Side-chain replacements in a nanobody against a Palleronia MarR family protein

The nanobody covered the end of a target helix and the loops that follow it, a surface of leucines set among charged and polar side chains. All structures and outcomes were computed by structure prediction, and none was measured in an assay.

Target sequence: MTDTAGLAELAELRVALHEMEGSLGLHDMTRNERDVLCAFQYAGAEKGPVSSEAAKSSDLLSSVSHATFHRSLRSLLEKGYVQLAPDHRAKHYVIPSEASPCAR

Starting nanobody: EVQLQASGGGLVQAGGSLRLSCAASRSLSDFIVTGWYRQAPGKQRELVASIAQSGGIYYPDSVKGRFAISRDNAENTVYLQMNSLKPEDTAVYYCNTIDKDLESFWGQGTQVTVSS

Computed backbone of the complex, before any changes:
């Protein structure tokens, strides 16, 4: 049985998340793509290269298949939200400081 | 399996322009992102421009407004137009591409030297 106080708090968080995603210009992403982007961000991809394996191990992606992860990562690369790391390590990625909506 | 041929480098005076070309051995439709990187002596290789298959383009602040990336799908070639060149742009320039399986491929470098 779902706690109604917890459900109300969850609903408020989901509204706030939706508003934040809009303000960051993420509305062209699926949920899986946003979760993958957040997994890279949480693993430190704005500060240095993060392997795809490290990002996939995130709790945010615990229910995401490897195929879905790969497809989502491909889409993020196509949209420019992540980039191949400049140090040429295979399967390592960064989030460029100019990938967000502020890059306009 | 993928061949990338970078060309167009050379010596140019500060304030001048150069156009680099990256010719691919396969259709550009096979690649999700193509980019130009540069590496100056003693420095890490850095991304200076990329173009996604969707048409999305990225530049870091250091070259934004001076460099322009474009592509010609009929020629399987990606270009980097470099304007208002500075001595700090002196580097070996490499093109890179990522395919739909997320494998990446590098071209040979082309030297760009900007004299003051």
């Amino acid at each position: 049985m779902t706690d109604t106080a917890g459900l109300a708090e969850l609903a408020e968080l989901r509204v706030a998340l939706h508003e934040m995603e809009g303000s960051l210009g993420l509305h062209d992403m699926t949920r899986n793509e946003r979760d993958v982007l957040c997994a890279f961000q949480y693993a430190g991809a704005e500060k240095g290269p993060v392997s795809s394996e490290a990002a996939k191990s995130s709790d945010l992606l615990s229910s995401v298949s490897h195929a879905t992860f790969h497809r989502s990562l491909r889409s993020l690369l196509e949209k420019g939200y992540v980039q191949l790391a400049p140090d040429h390590r295979a399967k390592h990625y960064v989030i460029p400081s100019e990938a967000s909506p502020c890059a306009r | 399996e993928v061949q990338l041929q970078a060309s167009g480098g050379g010596l140019v005076q500060a304030g001048g322009s150069l156009r680099l070309s990256c010719a691919a051995s396969r259709s550009l439709s096979d690649f999700i992102v193509t980019g130009w990187y540069r590496q100056a002596p003693g420095k890490q290789r850095e991304l200076v421009a990329s173009i996604a298959q969707s048409g999305g383009i990225y530049y870091p602040d250091s070259v934004k407004g001076r460099f322009a990336i474009s592509r010609d799908n009929a020629e399987n070639t990606v270009y980097l137009q470099m304007n208002s060149l500075k001595p700090e742009d002196t580097a070996v320039y490499y093109c890179n591409t990522i395919d739909k399986d997320l494998e990446s491929f590098w071209g040979q470098g082309t030297q760009v030297t900007v004299s003051s």

Numbering runs sequentially along each chain, not by an antibody scheme, and residues belong to the nanobody unless marked as the target's. Initially, CDR1 and CDR2 met the helix around target Leu77 and Glu78, while CDR3 reached from target His70 to Leu84 and Lys91. Framework Tyr37 and Arg45 hydrogen-bonded to the backbone of target Leu84 and to target His88, respectively. Each step was compared with the template, the best design up to that point.

Step 1. Tyr58 to Asn in CDR2 was paired with Lys100 to Tyr in CDR3. Tyr58 had grazed target Gln83, Pro96 and Glu98, and Lys100 had grazed target His70 and Arg74. The pair was predicted to improve binding and became the template. Asn58 lay lightly against target Glu78, Lys79 and Gly80, while Tyr100 packed against target Arg74. Exchanging a positive charge beside that arginine for an aromatic ring may have helped, although neither replacement was tested alone.

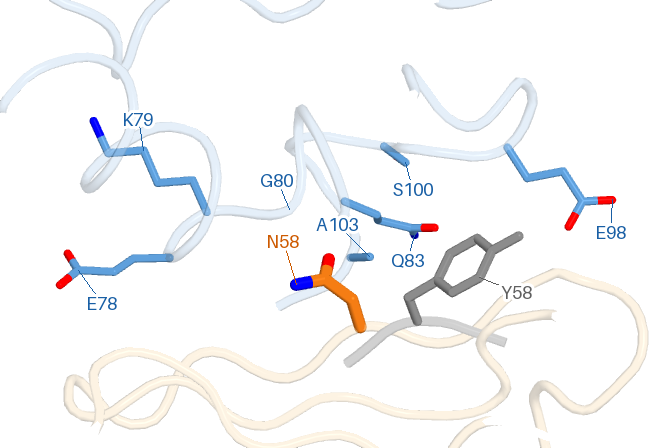
Tyr58 to Asn near target Glu78, Lys79, Gly80 and Gln83, with the old side chain gray, the new one orange and target residues blue. Dashes in these pictures mark polar contacts in a single prediction; the text counts only contacts that most of the models share.

Step 2. Ala52 to Val and Asn58 to Val altered CDR2, where Ala52 had rested on target Glu78 and Asn58 had skimmed the helix end. Binding was predicted to be severely impaired. No reliable pose emerged, possibly because branched, nonpolar valines fitted this polar patch poorly.

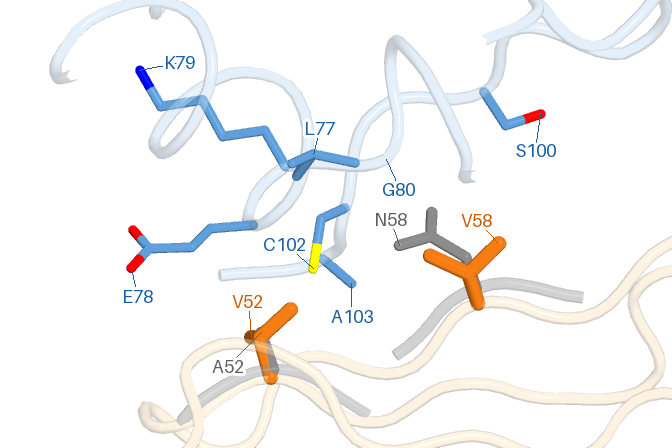
Ala52 to Val and Asn58 to Val near target Glu78, Lys79 and Gly80.

Step 3. CDR3 received Asp101 to Gly and Ser104 to Tyr. The backbone of Asp101 had hydrogen-bonded to target Lys91, and Ser104 had lain against target Leu84. The combination was computed to be unfavorable. Tyr104 packed on target Leu84 and Lys91 and hydrogen-bonded to target Tyr93, but Gly101 held no stable contact. The lost backbone bond or a looser loop may have outweighed the gains.

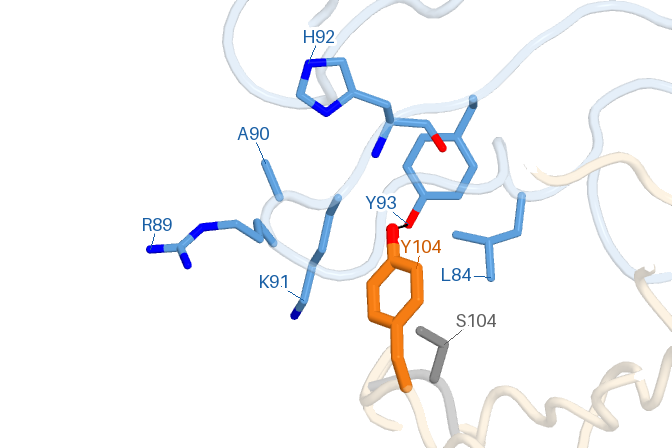
Ser104 to Tyr near target Leu84, Lys91 and Tyr93.

Step 4. Ile57 to Val changed a CDR2 residue without lasting target contact, and Glu103 to Trp changed the CDR3 residue that formed a salt bridge with target Lys91. Together they were predicted to diminish binding sharply. Val57 stayed out of contact, Trp103 settled on target Arg89 and Ala90, and the pose shifted, costing Tyr37 its hydrogen bond. The salt bridge may have helped position the nanobody.

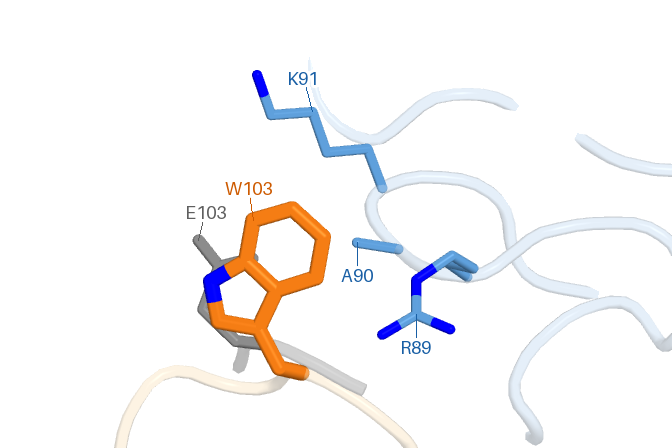
Glu103 to Trp near target Arg89, Ala90 and Lys91.

Step 5. Ile98 to Leu and Ser104 to Gly replaced two CDR3 residues that sat against target Leu84. The changes were predicted to impair binding. Leu98 reached target Leu77 as well as Leu84, and Gly104 formed a backbone-to-backbone hydrogen bond with target Arg89. However, the Tyr37 hydrogen bond and Glu103 salt bridge disappeared, suggesting a costly rearrangement.

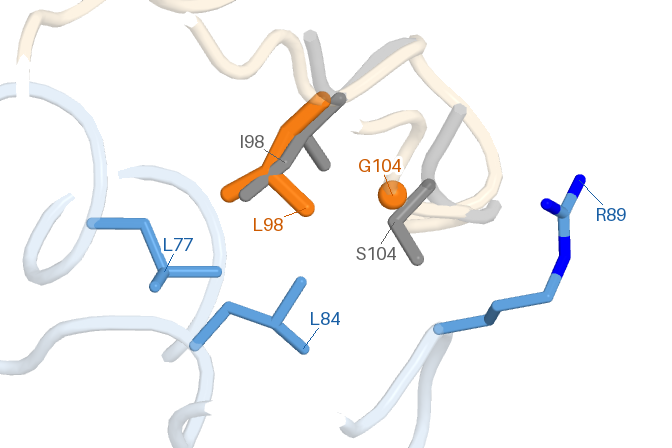
Ile98 to Leu and Ser104 to Gly near target Leu77, Leu84 and Arg89.

Step 6. Ile32 to Glu in CDR1 accompanied Ala52 to Tyr in CDR2. Ile32 had packed on the helix around target Arg74 and Glu78, and Ala52 on the same glutamate. The result was computed to be highly unfavorable, and the complex could not be modelled with confidence. Charge repulsion from target Glu78 and crowding by the tyrosine were both plausible causes.

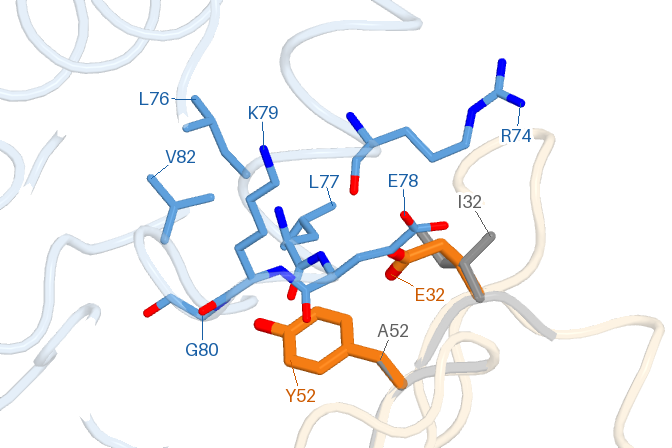
Ile32 to Glu and Ala52 to Tyr, laid onto the template's pose, near target Arg74, Leu77 and Glu78.

Step 7. Tyr100 to Gln and Ser104 to Pro changed the CDR3 residues resting on target Arg74 and Leu84, respectively. Predicted binding was essentially unchanged, and the template was kept. Gln100 hydrogen-bonded to target Arg74, and Pro104 packed on target Leu84 and Ala90. Each apparently offered an adequate substitute contact, although opposing effects could have cancelled.

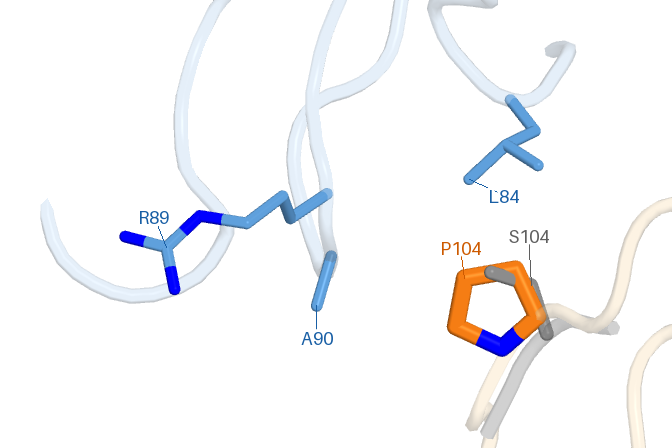
Ser104 to Pro near target Leu84, Arg89 and Ala90.

Step 8. Tyr100 to Asn was combined with Leu102 to Asn in CDR3. Tyr100 had covered target Arg74, and Leu102 had nestled against target His70, Leu73 and Arg74. The pair was predicted to impair binding greatly, leaving no dependable pose. Short polar amides probably could not replace the nonpolar packing along the helix.

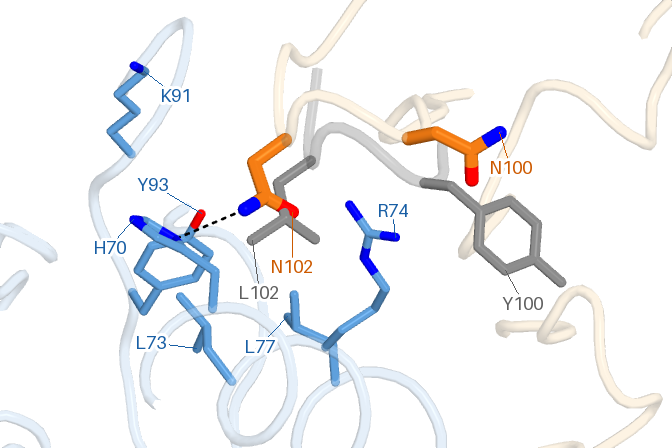
Tyr100 to Asn and Leu102 to Asn near target His70, Leu73 and Arg74.

Step 9. Asn58 to Ala and Leu102 to Pro replaced a light CDR2 contact at the helix end and the CDR3 contact around target Leu73. This was computed to be strongly unfavorable. The nanobody again lacked a credible placement, perhaps because proline has less reach than leucine and constrains the backbone.

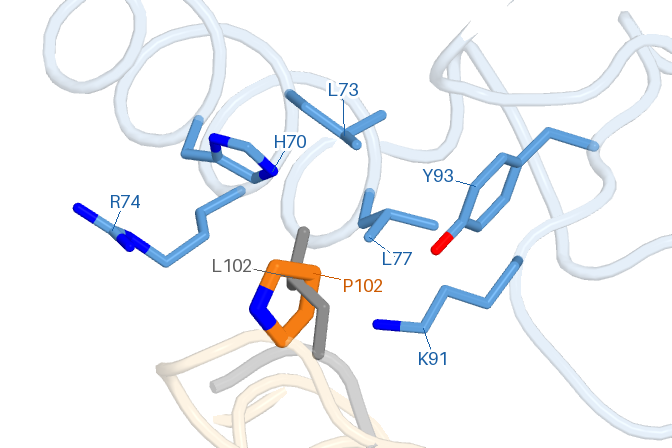
Leu102 to Pro near target His70, Leu73 and Arg74.

Step 10. CDR3 took Ile98 to Val and Tyr100 to Asn, at positions that had packed on target Leu84 and Arg74, respectively. The replacements were predicted to diminish binding. Val98 only brushed target Leu77 and Leu84, and Asn100 only brushed target His70 and Arg74. Both side chains appeared too short for firm contact.

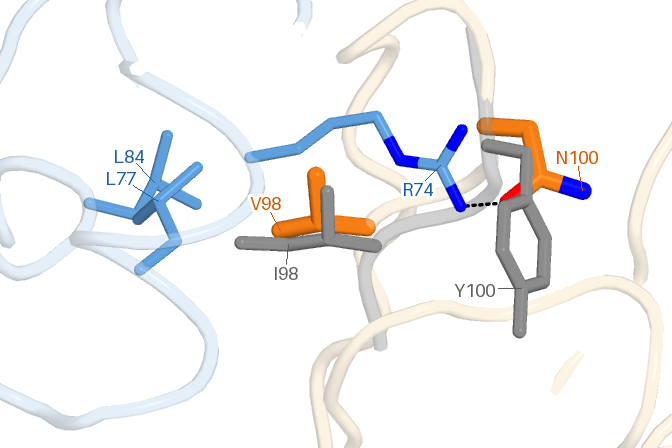
Ile98 to Val and Tyr100 to Asn near target Arg74, Leu77 and Leu84.

Step 11. Asn96 to Leu and Leu102 to Phe were introduced in CDR3. Asn96 had only grazed target Leu84, whereas Leu102 had packed on target His70, Leu73 and Arg74. The pair was predicted to boost binding and was carried forward as the template. Leu96 packed on target Leu84, Phe102 added target Leu77 to the earlier contacts, and framework Trp106 gained packing on target His88. Fuller burial of the target's leucines was a likely explanation.

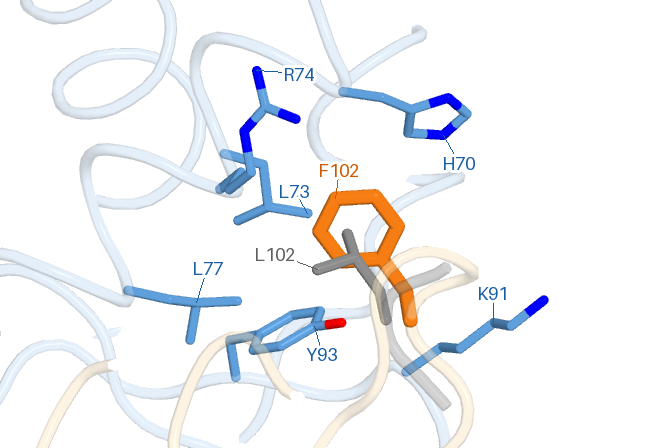
Leu102 to Phe near target His70, Leu73, Arg74 and Leu77.

Step 12. Asn58 to Tyr restored the original CDR2 residue, while Glu103 to Arg reversed a CDR3 charge. Asn58 had skimmed target Glu78 to Gly80, and Glu103 had paired with target Lys91. The outcome was computed to be very unfavorable. Tyr58 hydrogen-bonded to target Glu98, but Arg103 found no stable partner and Trp106 lost its packing on target His88. Turning a salt bridge into a meeting of like charges probably contributed.

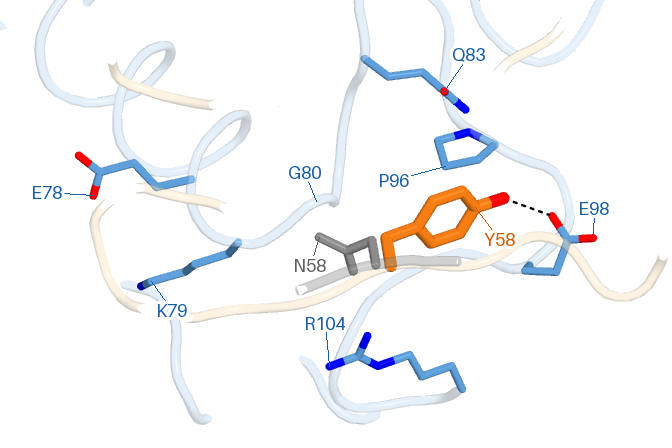
Asn58 to Tyr near target Glu78, Gln83 and Glu98.

Step 13. Asn58 to His in CDR2 came with Phe102 to Leu in CDR3. Asn58 had lightly touched the helix end, and Phe102 had spanned target His70, Leu73, Arg74 and Leu77. These were predicted to impair binding. His58 hydrogen-bonded to target Gln83, but Leu102 fell short of target Leu77, and Ile98, Ser104 and Trp106 each lost packing. This suggested that the phenyl ring helped seat CDR3, though His58 may have shared responsibility.

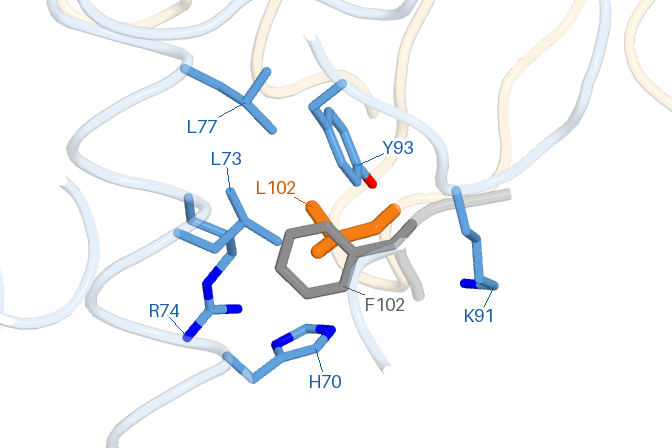
Phe102 to Leu near target His70, Leu73, Arg74 and Leu77.

Step 14. Ala52 to Gln and Gly56 to Met enlarged two CDR2 residues, the first packed on target Glu78 and the second just touching it. Binding was predicted to diminish steeply, and no trustworthy pose was found. Every larger residue at position 52 had accompanied this result, hinting at limited room, although each came with a second replacement.

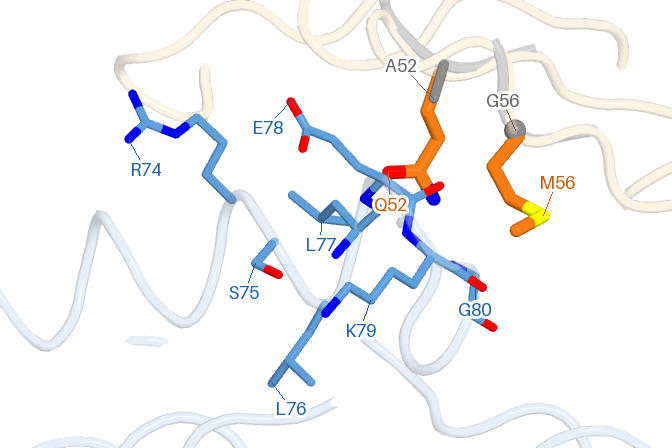
Ala52 to Gln and Gly56 to Met, laid onto the template's pose, near target Leu77, Glu78 and Lys79.

Step 15. Ile32 to Leu in CDR1 joined Ser104 to Gly in CDR3. Ile32 had rested on target Arg74 and Glu78, and Ser104 on target Leu84. The pair was predicted to impair binding severely. Leu32 added target Leu77 to its contacts and Gly104 again bonded to the backbone of target Arg89, while Ile98 lost its packing on target Leu77. The contacts did not explain so large a decline.

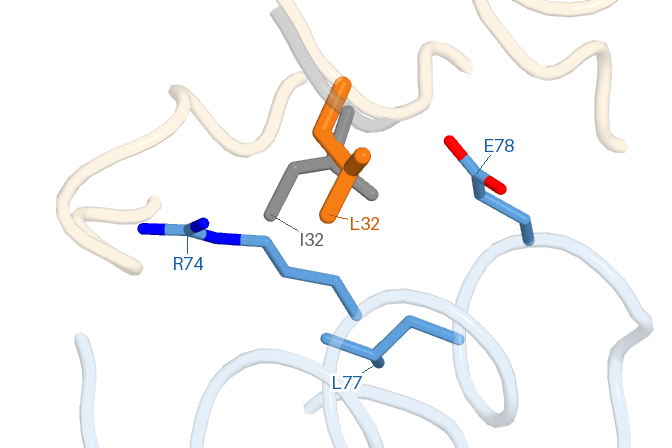
Ile32 to Leu near target Arg74, Leu77 and Glu78.

Step 16. Tyr100 to Gln and Ser104 to Trp replaced the CDR3 residues lying on target Arg74 and Leu84. They were computed to be markedly unfavorable and yielded no convincing pose. Because Gln100 had been tolerated alongside Pro104 in an earlier template, the bulky tryptophan was the likelier cause.

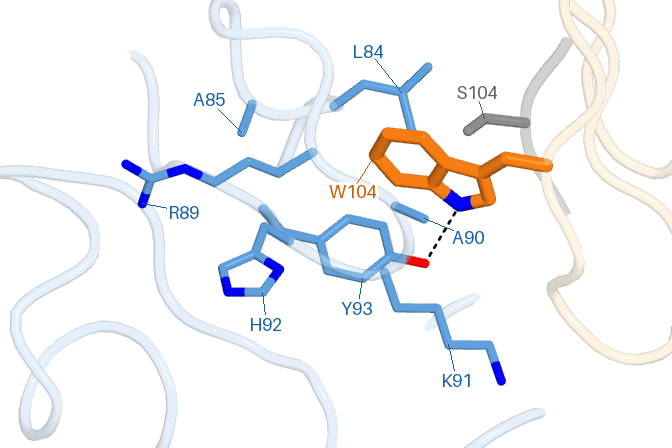
Ser104 to Trp near target Leu84, Arg89, Lys91 and Tyr93.

Step 17. Ile32 to Ala in CDR1 was paired with Leu96 to Ile in CDR3. Ile32 had covered target Arg74 and Glu78, and Leu96 had covered target Leu84. The changes were predicted to diminish binding greatly, and the pose became uncertain. Alanine presumably gave up helix contact, and isoleucine's branching may have suited position 96 less well.

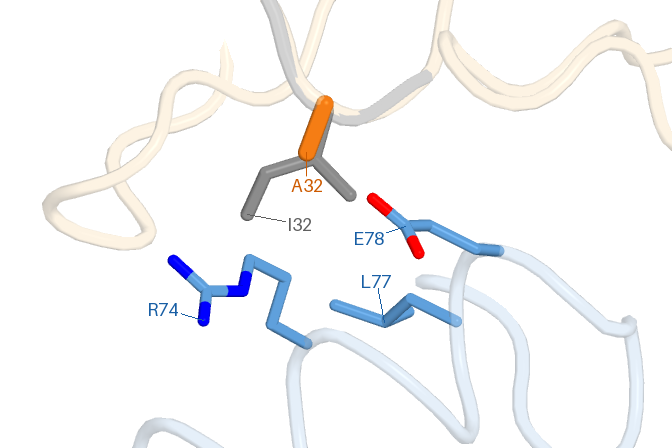
Ile32 to Ala, laid onto the template's pose, near target Arg74, Leu77 and Glu78.

Step 18. Val33 to Leu in CDR1 accompanied Gly56 to Asn in CDR2. In the template, Val33 had no consistent target contact and Gly56 only grazed target Glu78. The pair was predicted to improve binding and became the template. Leu33 packed on target Leu77, and Asn56 on target Glu78. Modest extensions seemingly closed gaps along the helix, each matching its partner's polarity.

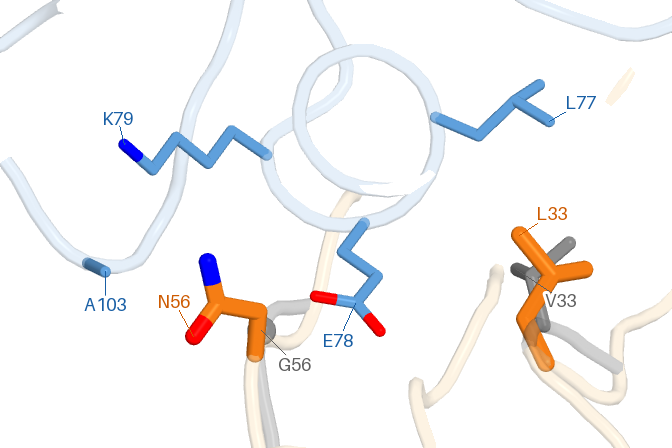
Val33 to Leu and Gly56 to Asn near target Leu77 and Glu78.

The design from step 18 was the best overall, carrying Leu33, Asn56, Asn58, Leu96, Tyr100 and Phe102. It was predicted to bind far better than the starting nanobody, with moderate confidence in the modelled interface.

Final nanobody: EVQLQASGGGLVQAGGSLRLSCAASRSLSDFILTGWYRQAPGKQRELVASIAQSGNINYPDSVKGRFAISRDNAENTVYLQMNSLKPEDTAVYYCLTIDYDFESFWGQGTQVTVSS

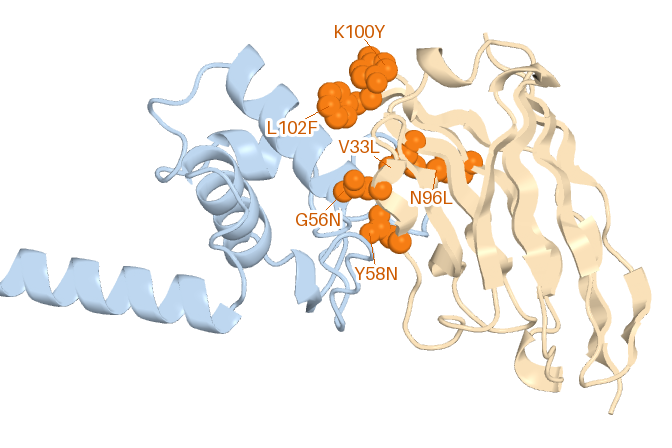
The whole final complex, with the target pale blue, the nanobody pale orange and side chains that differ from the start as orange spheres.

Because replacements came in pairs, individual preferences remained inferences. The predictions favored nonpolar cover for target Leu73, Leu77 and Leu84, supplied by Phe102, Leu33, Ile98 and Leu96. Target Arg74 was suited by Ile32 and by a residue at position 100 long enough to reach it, tyrosine or possibly glutamine. Around target Glu78, they favored a small Ala52 with polar Asn56 and Asn58, the latter hydrogen-bonding to that glutamate's backbone. They also favored keeping acidic Glu103 opposite target Lys91, compact serine or proline at position 104, and the framework contacts of Tyr37 with target Leu84 and of Arg45 and Trp106 with target His88. They argued against enlarging Ala52, replacing Ile32, shortening Ile98, removing the acid at 103, or placing asparagine or proline at 102 and glycine or a large aromatic at 104.